Editing a nanobody against a Sel1 repeat protein

The target is a Sel1 repeat family protein from an unclassified Thiomonas, possibly just one domain of it. The site is a largely helical surface, with some loop residues, where aromatic and aliphatic side chains lie among polar and charged ones.

Target sequence: MYSNGDGVPQDYAQAVSWLSKAVNQSFAPAEDALGTMYAKGLGVPQDDVIAYELYNISATNASPQHNYAAANREKLGAQMTQRQLAEGQSLTRRMLNMGILNAIKSMR

The binder is a 112-residue nanobody, starting from this sequence: EVQLVESGGGLVQAGGSLRLSCVASGIDLEYIVVAWYRQPPGNERDWVATIFGSKIKYADSVKGRFTVSRDNAKNTLYLQMNSLEPEDTATYYCWDLNHDIWGQGTLVTVSS

Structure prediction before any mutation:
Amino acid sequence: MYSNGDGVPQDYAQAVSWLSKAVNQSFAPAEDALGTMYAKGLGVPQDDVIAYELYNISATNASPQHNYAAANREKLGAQMTQRQLAEGQSLTRRMLNMGILNAIKSMR
Amino acid sequence: EVQLVESGGGLVQAGGSLRLSCVASGIDLEYIVVAWYRQPPGNERDWVATIFGSKIKYADSVKGRFTVSRDNAKNTLYLQMNSLEPEDTATYYCWDLNHDIWGQGTLVTVSS
């Protein structure tokens, strides 16, 4: 019940909701935390491409001394395929055009 | 290595108060999203409160009775629990949402 991607309690969905609001305001720790929720499927369907791009955005917004997202991005990227990484670059373009949360919703 | 260690639990009478601590190492609490959760005996974990940046959100069941604070110099998150009720009996956990790391928990027992 503490395992990644398993039947996580319903309250993780509420955490996703709160984090999503903070992401709209470009808050780096929230972008990083939401990335982790996608990487592990906590309250959302697991998706490494979305997680990677959230980490990438967070790493751009974070201070250099406390850039936890950059480390998370490196760990995740090391286990992703080249096609997934290319999908991430396309997702970045959509995020710039329509906003982070709208781009994520469009991938359904 | 990121670690979270909760302390301050114990037995308290209904109407009483306790302050829980969550000491972090390996990360700086100021730059992550941290939450308090609790697990009543025989039940699933319930959300209590979340702090991110200067924002704090509380579950309705604890709003007005529980207060979250963070001491950055001690890298410690606090949960001040007032007006405790028997239904507040649970093991309390802090959770680093950014790394998906949980503490081991501290037991709070509220007697009637």

Residues are numbered sequentially along each chain, not by an antibody scheme. All structures and binding outcomes here are predictions from modelled interfaces, not measurements. Each round edits the working design, the best so far, and is compared with it.

Round 1. What happens with I27->T in the binder's CDR1 and D100->T in CDR3?

Result: The pair comes out far behind in the prediction. Before, I27 rests against the target's Y68 and D100 forms a salt bridge with the target's K40. Threonine offers less hydrophobic surface and no charge, so either edit could be costly, but the model finds no reliable placement for the variant and the two cannot be separated.

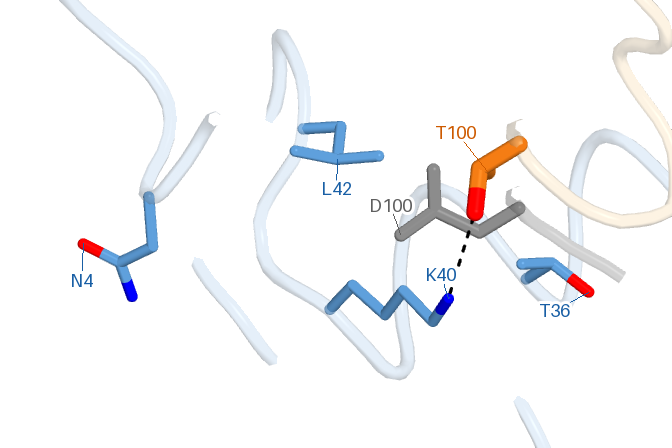
D100->T near the target's T36, K40 and L42, with the old side chain gray, the new one orange and target residues blue. The close-ups each come from a single predicted structure, whose polar contacts are dashed; only those that persist from model to model count as bonds in the text.

Round 2. How does the binder fare with F52->L in CDR2 and N98->R in CDR3?

Result: It falls far behind in the prediction, with no dependable binding geometry. F52 had leaned on the target's A22 and F27. N98 had hydrogen-bonded to the target's D32 and P29 backbone, and through its own backbone to T36 and N72. A long arginine may not fit that compact network, though the leucine could also contribute.

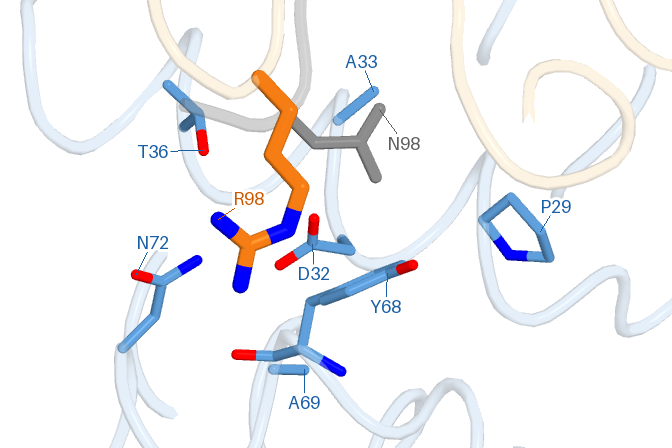
N98->R among the target's P29, D32, A33 and T36.

Round 3. What does K57->N in CDR2 do?

Result: The prediction puts it behind. The lysine lies against the target's W18, while asparagine holds no steady contact. New packing elsewhere, including the binder's V33 on the target's W18, does not compensate. Leaving the tryptophan without a partner at this position may be the cost.

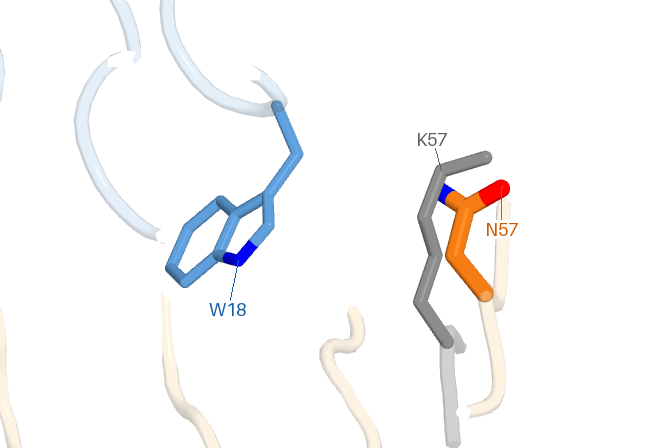
K57->N beside the target's W18.

Round 4. Does it matter if CDR3 takes L97->I?

Result: This edit comes out ahead in the prediction and enters the working design. Leucine only grazes the target, whereas isoleucine packs against its A33 and M37. The binder's V33 also reaches the target's A30, while framework Y37 stops packing on the target's D11. Branching nearer the backbone seems to suit this nonpolar patch.

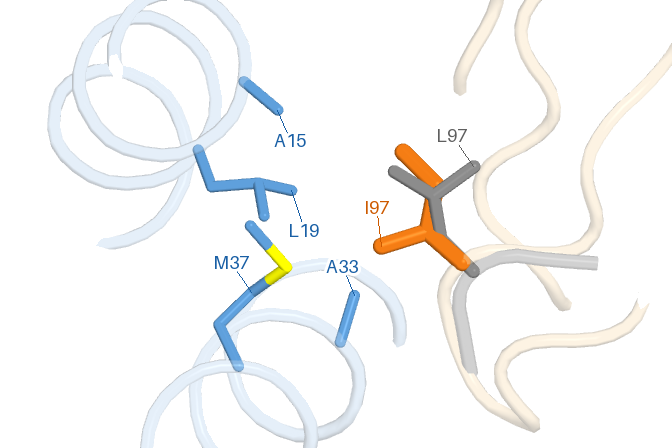
L97->I with the target's A15, L19, A33 and M37.

Round 5. What follows from I32->L in CDR1 together with N98->T in CDR3?

Result: The variant lands far behind in the prediction and has no trustworthy pose. The binder's I32 had packed on the target's Y68, and N98 had bonded to the target's D32 and P29 backbone. Shorter threonine may miss those partners. Both pairs that replace N98 fare poorly, which suggests it matters, though neither isolates it.

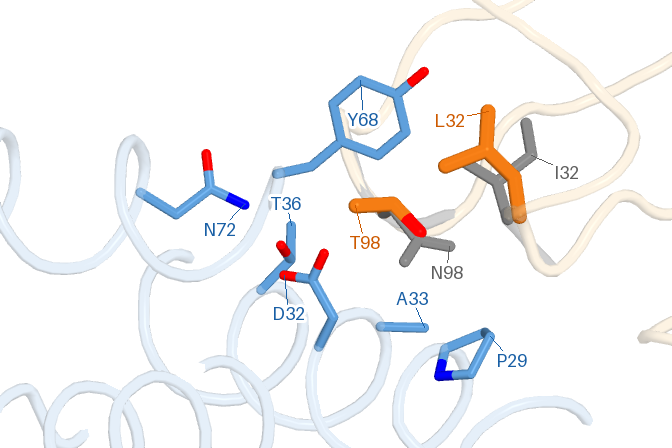
N98->T and I32->L with the target's P29, D32, T36 and Y68.

Round 6. And T50->I in CDR2?

Result: Isoleucine comes out ahead in the prediction and is kept. Threonine packs on the target's W18; isoleucine keeps that contact and, in this model, adds the target's A15. The binder's N98 backbone also regains a hydrogen bond to the target's N72, which had lapsed. Trading a hydroxyl for more hydrocarbon plausibly gives the tryptophan a better partner.

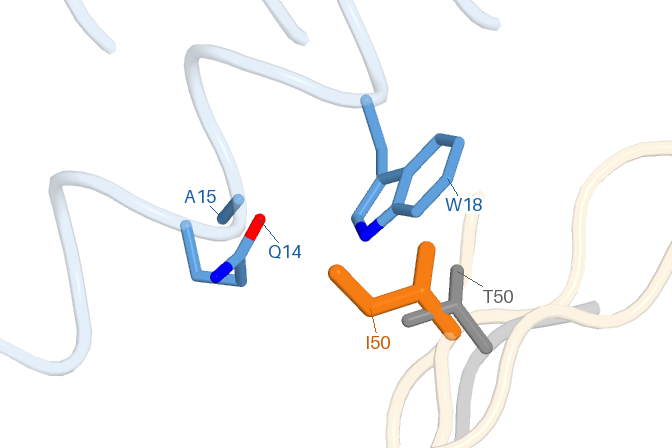
T50->I beside the target's Q14, A15 and W18.

Round 7. What comes of D28->S in CDR1 with F52->G in CDR2?

Result: Together they move ahead in the prediction, and both join the working design. Serine gives up the aspartate's packing and hydrogen bond with the target's H66 but keeps the backbone bond to its Y68. Glycine loses the phenylalanine's packing on the target's W18, A22 and F27. The binder's V33 now meets W18, as its W47 leaves it. Removing bulk may let the surfaces settle, but the contacts do not clearly explain the gain, and neither edit can be credited alone.

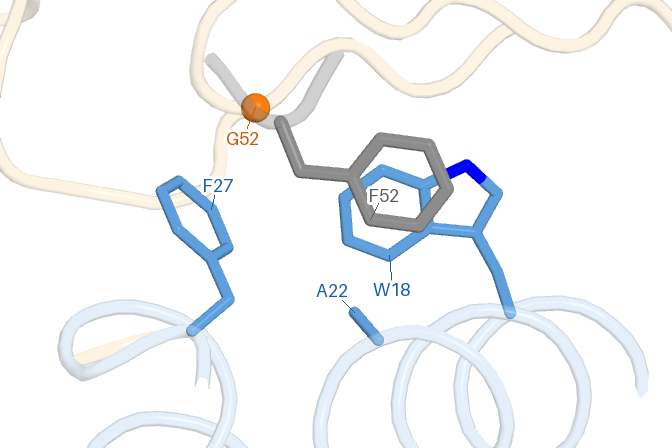
F52->G near the target's W18, A22 and F27.

Round 8. How is V33->E in CDR1 received?

Result: It comes out far behind in the prediction. Valine nestles among the target's W18, L19, P29, A30 and A33. Glutamate keeps only P29 of these, hydrogen-bonds to the target's Y68 and sits near the like charge of its D32. The pose shifts, and the binder's I27, S28 and I32 lose Y68. A charged group appears ill suited to the valine's nonpolar seat.

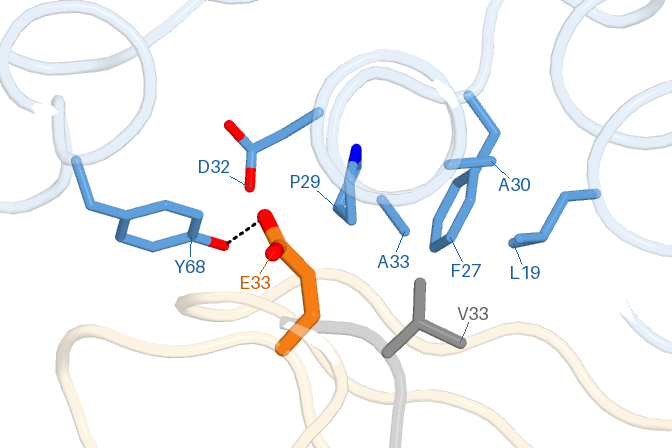
V33->E with the target's L19, P29, D32 and Y68.

Round 9. What about S28->Y in CDR1?

Result: The prediction is about level, so serine stays. Tyrosine adds packing on the target's H66 and retains the backbone hydrogen bond to its Y68. That bond, shared by aspartate, serine and tyrosine, may count for more than the side chain.

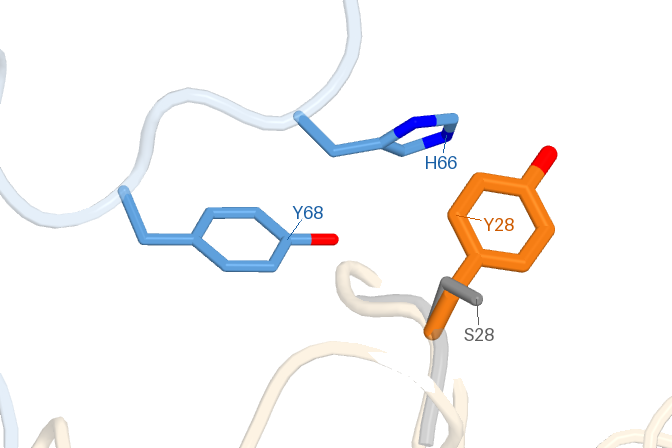
S28->Y beside the target's H66 and Y68.

Round 10. What happens when CDR1 takes both Y31->F and V33->Q?

Result: The design drops far behind in the prediction. The binder's Y31 had packed on the target's H66, but phenylalanine merely brushes Y68. Glutamine hydrogen-bonds to the target's D32 and, of the valine's nonpolar partners, keeps only P29. Again the pose shifts, and the binder's I27, S28 and I32 come off Y68. The likeness to round 8 casts suspicion on position 33.

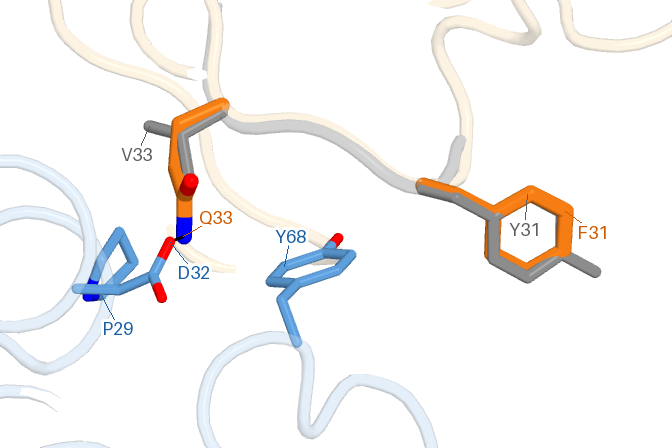
V33->Q and Y31->F with the target's P29, D32 and Y68, the old binder laid onto the new pose.

Round 11. How does K57->S in CDR2 compare?

Result: It ties, roughly, in the prediction and is not adopted. Serine replaces the lysine's packing on the target's W18 with a hydrogen bond and removes a positive charge near the target's K21. The binder's K55 loses its bond to the target's Q25. Unlike asparagine, serine still engages W18, which may explain their different outcomes.

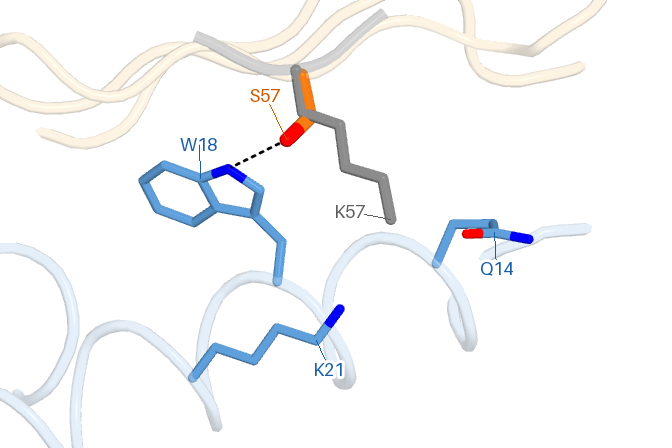
K57->S near the target's Q14, W18 and K21.

Round 12. What is the effect of K55->G in CDR2?

Result: Predicted binding hardly moves, and lysine remains. The hydrogen bond to the target's Q25 disappears, and glycine only skims the target's W18. That bond seems to contribute little, perhaps because water can satisfy both partners.

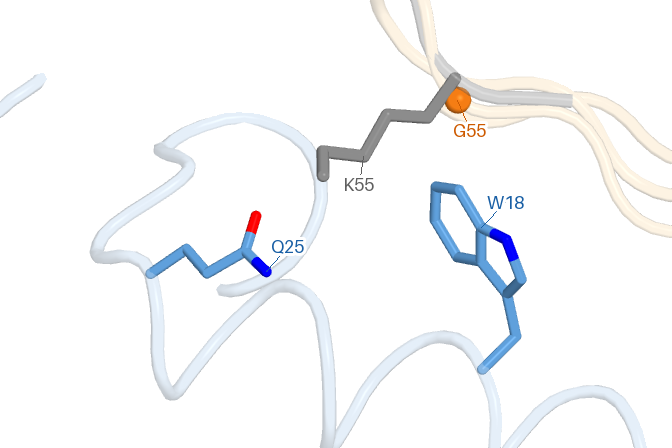
K55->G with the target's W18 and Q25.

Round 13. What does CDR1's Y31->F do alone?

Result: It finishes about even in the prediction, leaving the working design as it is. Both rings pack on the target's H66, so the hydroxyl looks dispensable. This points to V33->Q as the main cause of the loss in round 10.

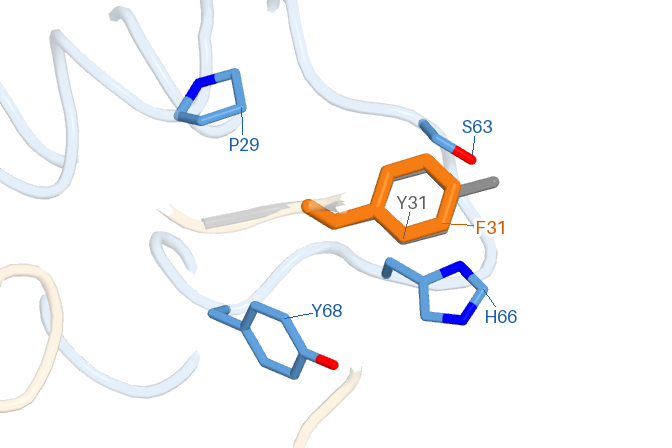
Y31->F near the target's P29, S63, H66 and Y68.

Round 14. Does I51->L in CDR2 change anything?

Result: It is neither ahead nor behind in the prediction, and is set aside. Both residues have only glancing contact with the target's W18. The swap between these isomers mattered at position 97, but here it has little interface to act on.

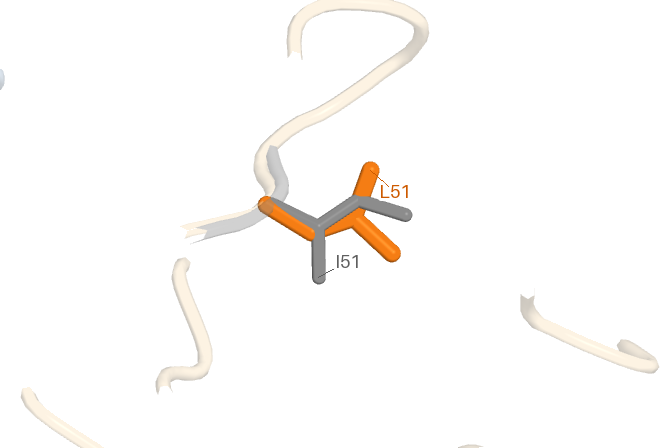
I51->L, with no target residue close enough to be drawn.

Round 15. How do V33->L in CDR1 and I50->T in CDR2 fare together?

Result: The prediction places them far behind. Leucine keeps most of the valine's partners, gaining the target's F27 but losing its A33, and the binder's I97 comes off the target's M37. Threonine still packs on the target's W18, yet it reverses the favorable edit of round 6. The larger leucine may also crowd its seat, but its share of the loss is unknown.

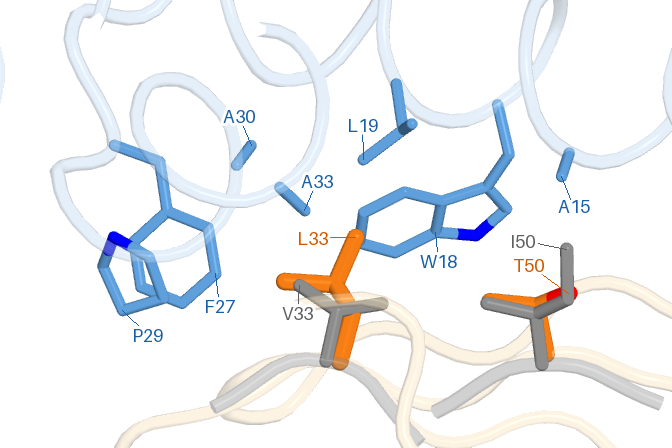
V33->L and I50->T among the target's W18, L19, F27, P29 and A33.

Round 16. What results from I97->T in CDR3?

Result: The two designs run about level in the prediction, so isoleucine is retained. Packing on the target's A33 and M37 fades to a light touch, and the binder's V33 also loses A33, while its D100 gains the target's L42. The contacts do not readily explain the tie. Threonine and isoleucine both branch at the beta carbon, unlike leucine, so shape may matter more here than hydrophobicity.

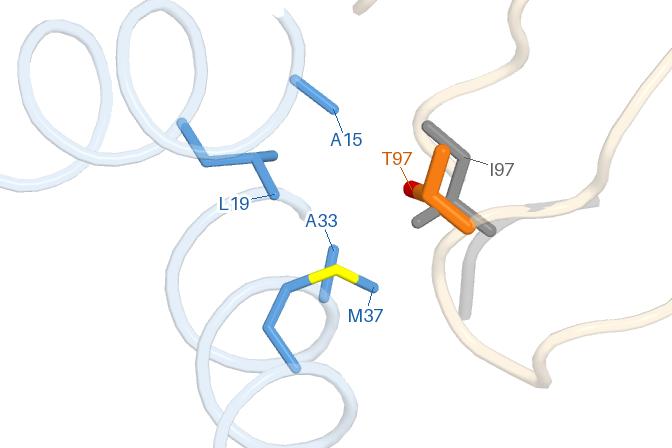
I97->T with the target's A15, L19, A33 and M37.

Round 17. What about G53->F in CDR2 with H99->Q in CDR3?

Result: The prediction shows no real difference, and neither edit is kept. Phenylalanine packs on the target's F27, which glycine scarcely reached. Glutamine loses the histidine's packing on the target's Y68, and the binder's K55 no longer bonds to the target's Q25. The edits may offset each other, or both may matter little.

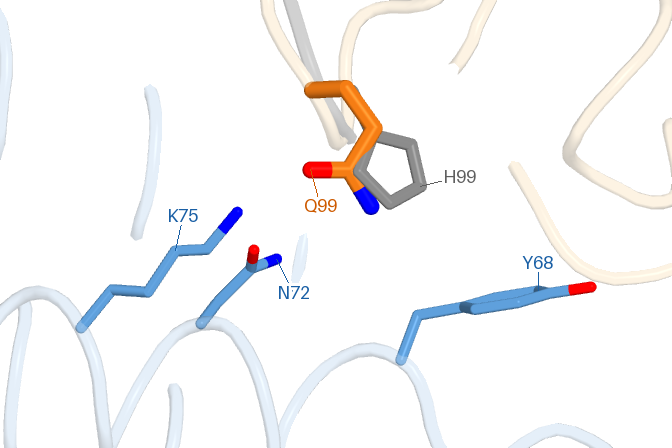
H99->Q beside the target's Y68, N72 and K75.

The best design overall is the one from round 7, carrying D28->S, T50->I, F52->G and L97->I. It comes out far ahead of the start in the prediction, with a confidently modelled interface.

Final sequence: EVQLVESGGGLVQAGGSLRLSCVASGISLEYIVVAWYRQPPGNERDWVAIIGGSKIKYADSVKGRFTVSRDNAKNTLYLQMNSLEPEDTATYYCWDINHDIWGQGTLVTVSS

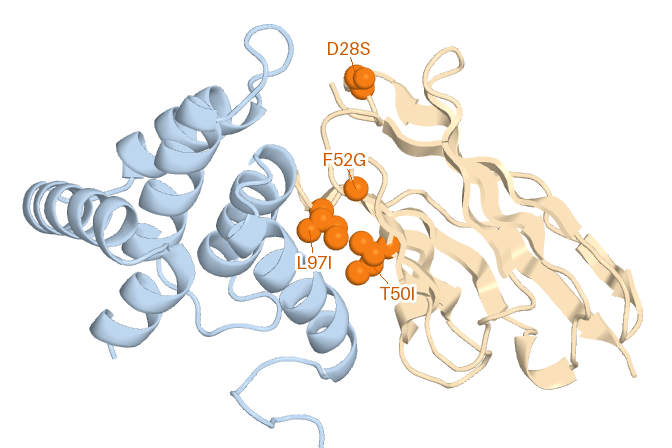
The final complex, with the target pale blue, the binder pale orange and side chains that differ from the start shown as orange spheres.

What does this target want from a binder? The predictions favor close, nonpolar packing on its helical face. Binder position 33 does best as a small valine among the target's W18, L19, P29, A30 and A33. Position 50 favors isoleucine over threonine against the target's W18, and position 97 favors a beta-branched residue over leucine near its A33 and M37.

Around this core, the predictions support keeping the binder's I27 and I32 on the target's Y68, N98 in its hydrogen bonds around the target's D32, and D100 paired with the target's K40, although each was only replaced alongside another edit. Small residues at binder positions 28 and 52 are favored as a pair, and position 57 does better when it engages the target's W18, as lysine and serine do. Binder positions 28, 31, 51 and 55 each accept a tested single replacement with little effect.

Above all, the predictions argue against a charged or polar side chain at binder position 33, even one that makes a new hydrogen bond. They also disfavor asparagine at 57 and leucine at 33 combined with threonine at 50. Extra aromatic contact with the target's H66 or F27 brings no evident gain in the designs tried.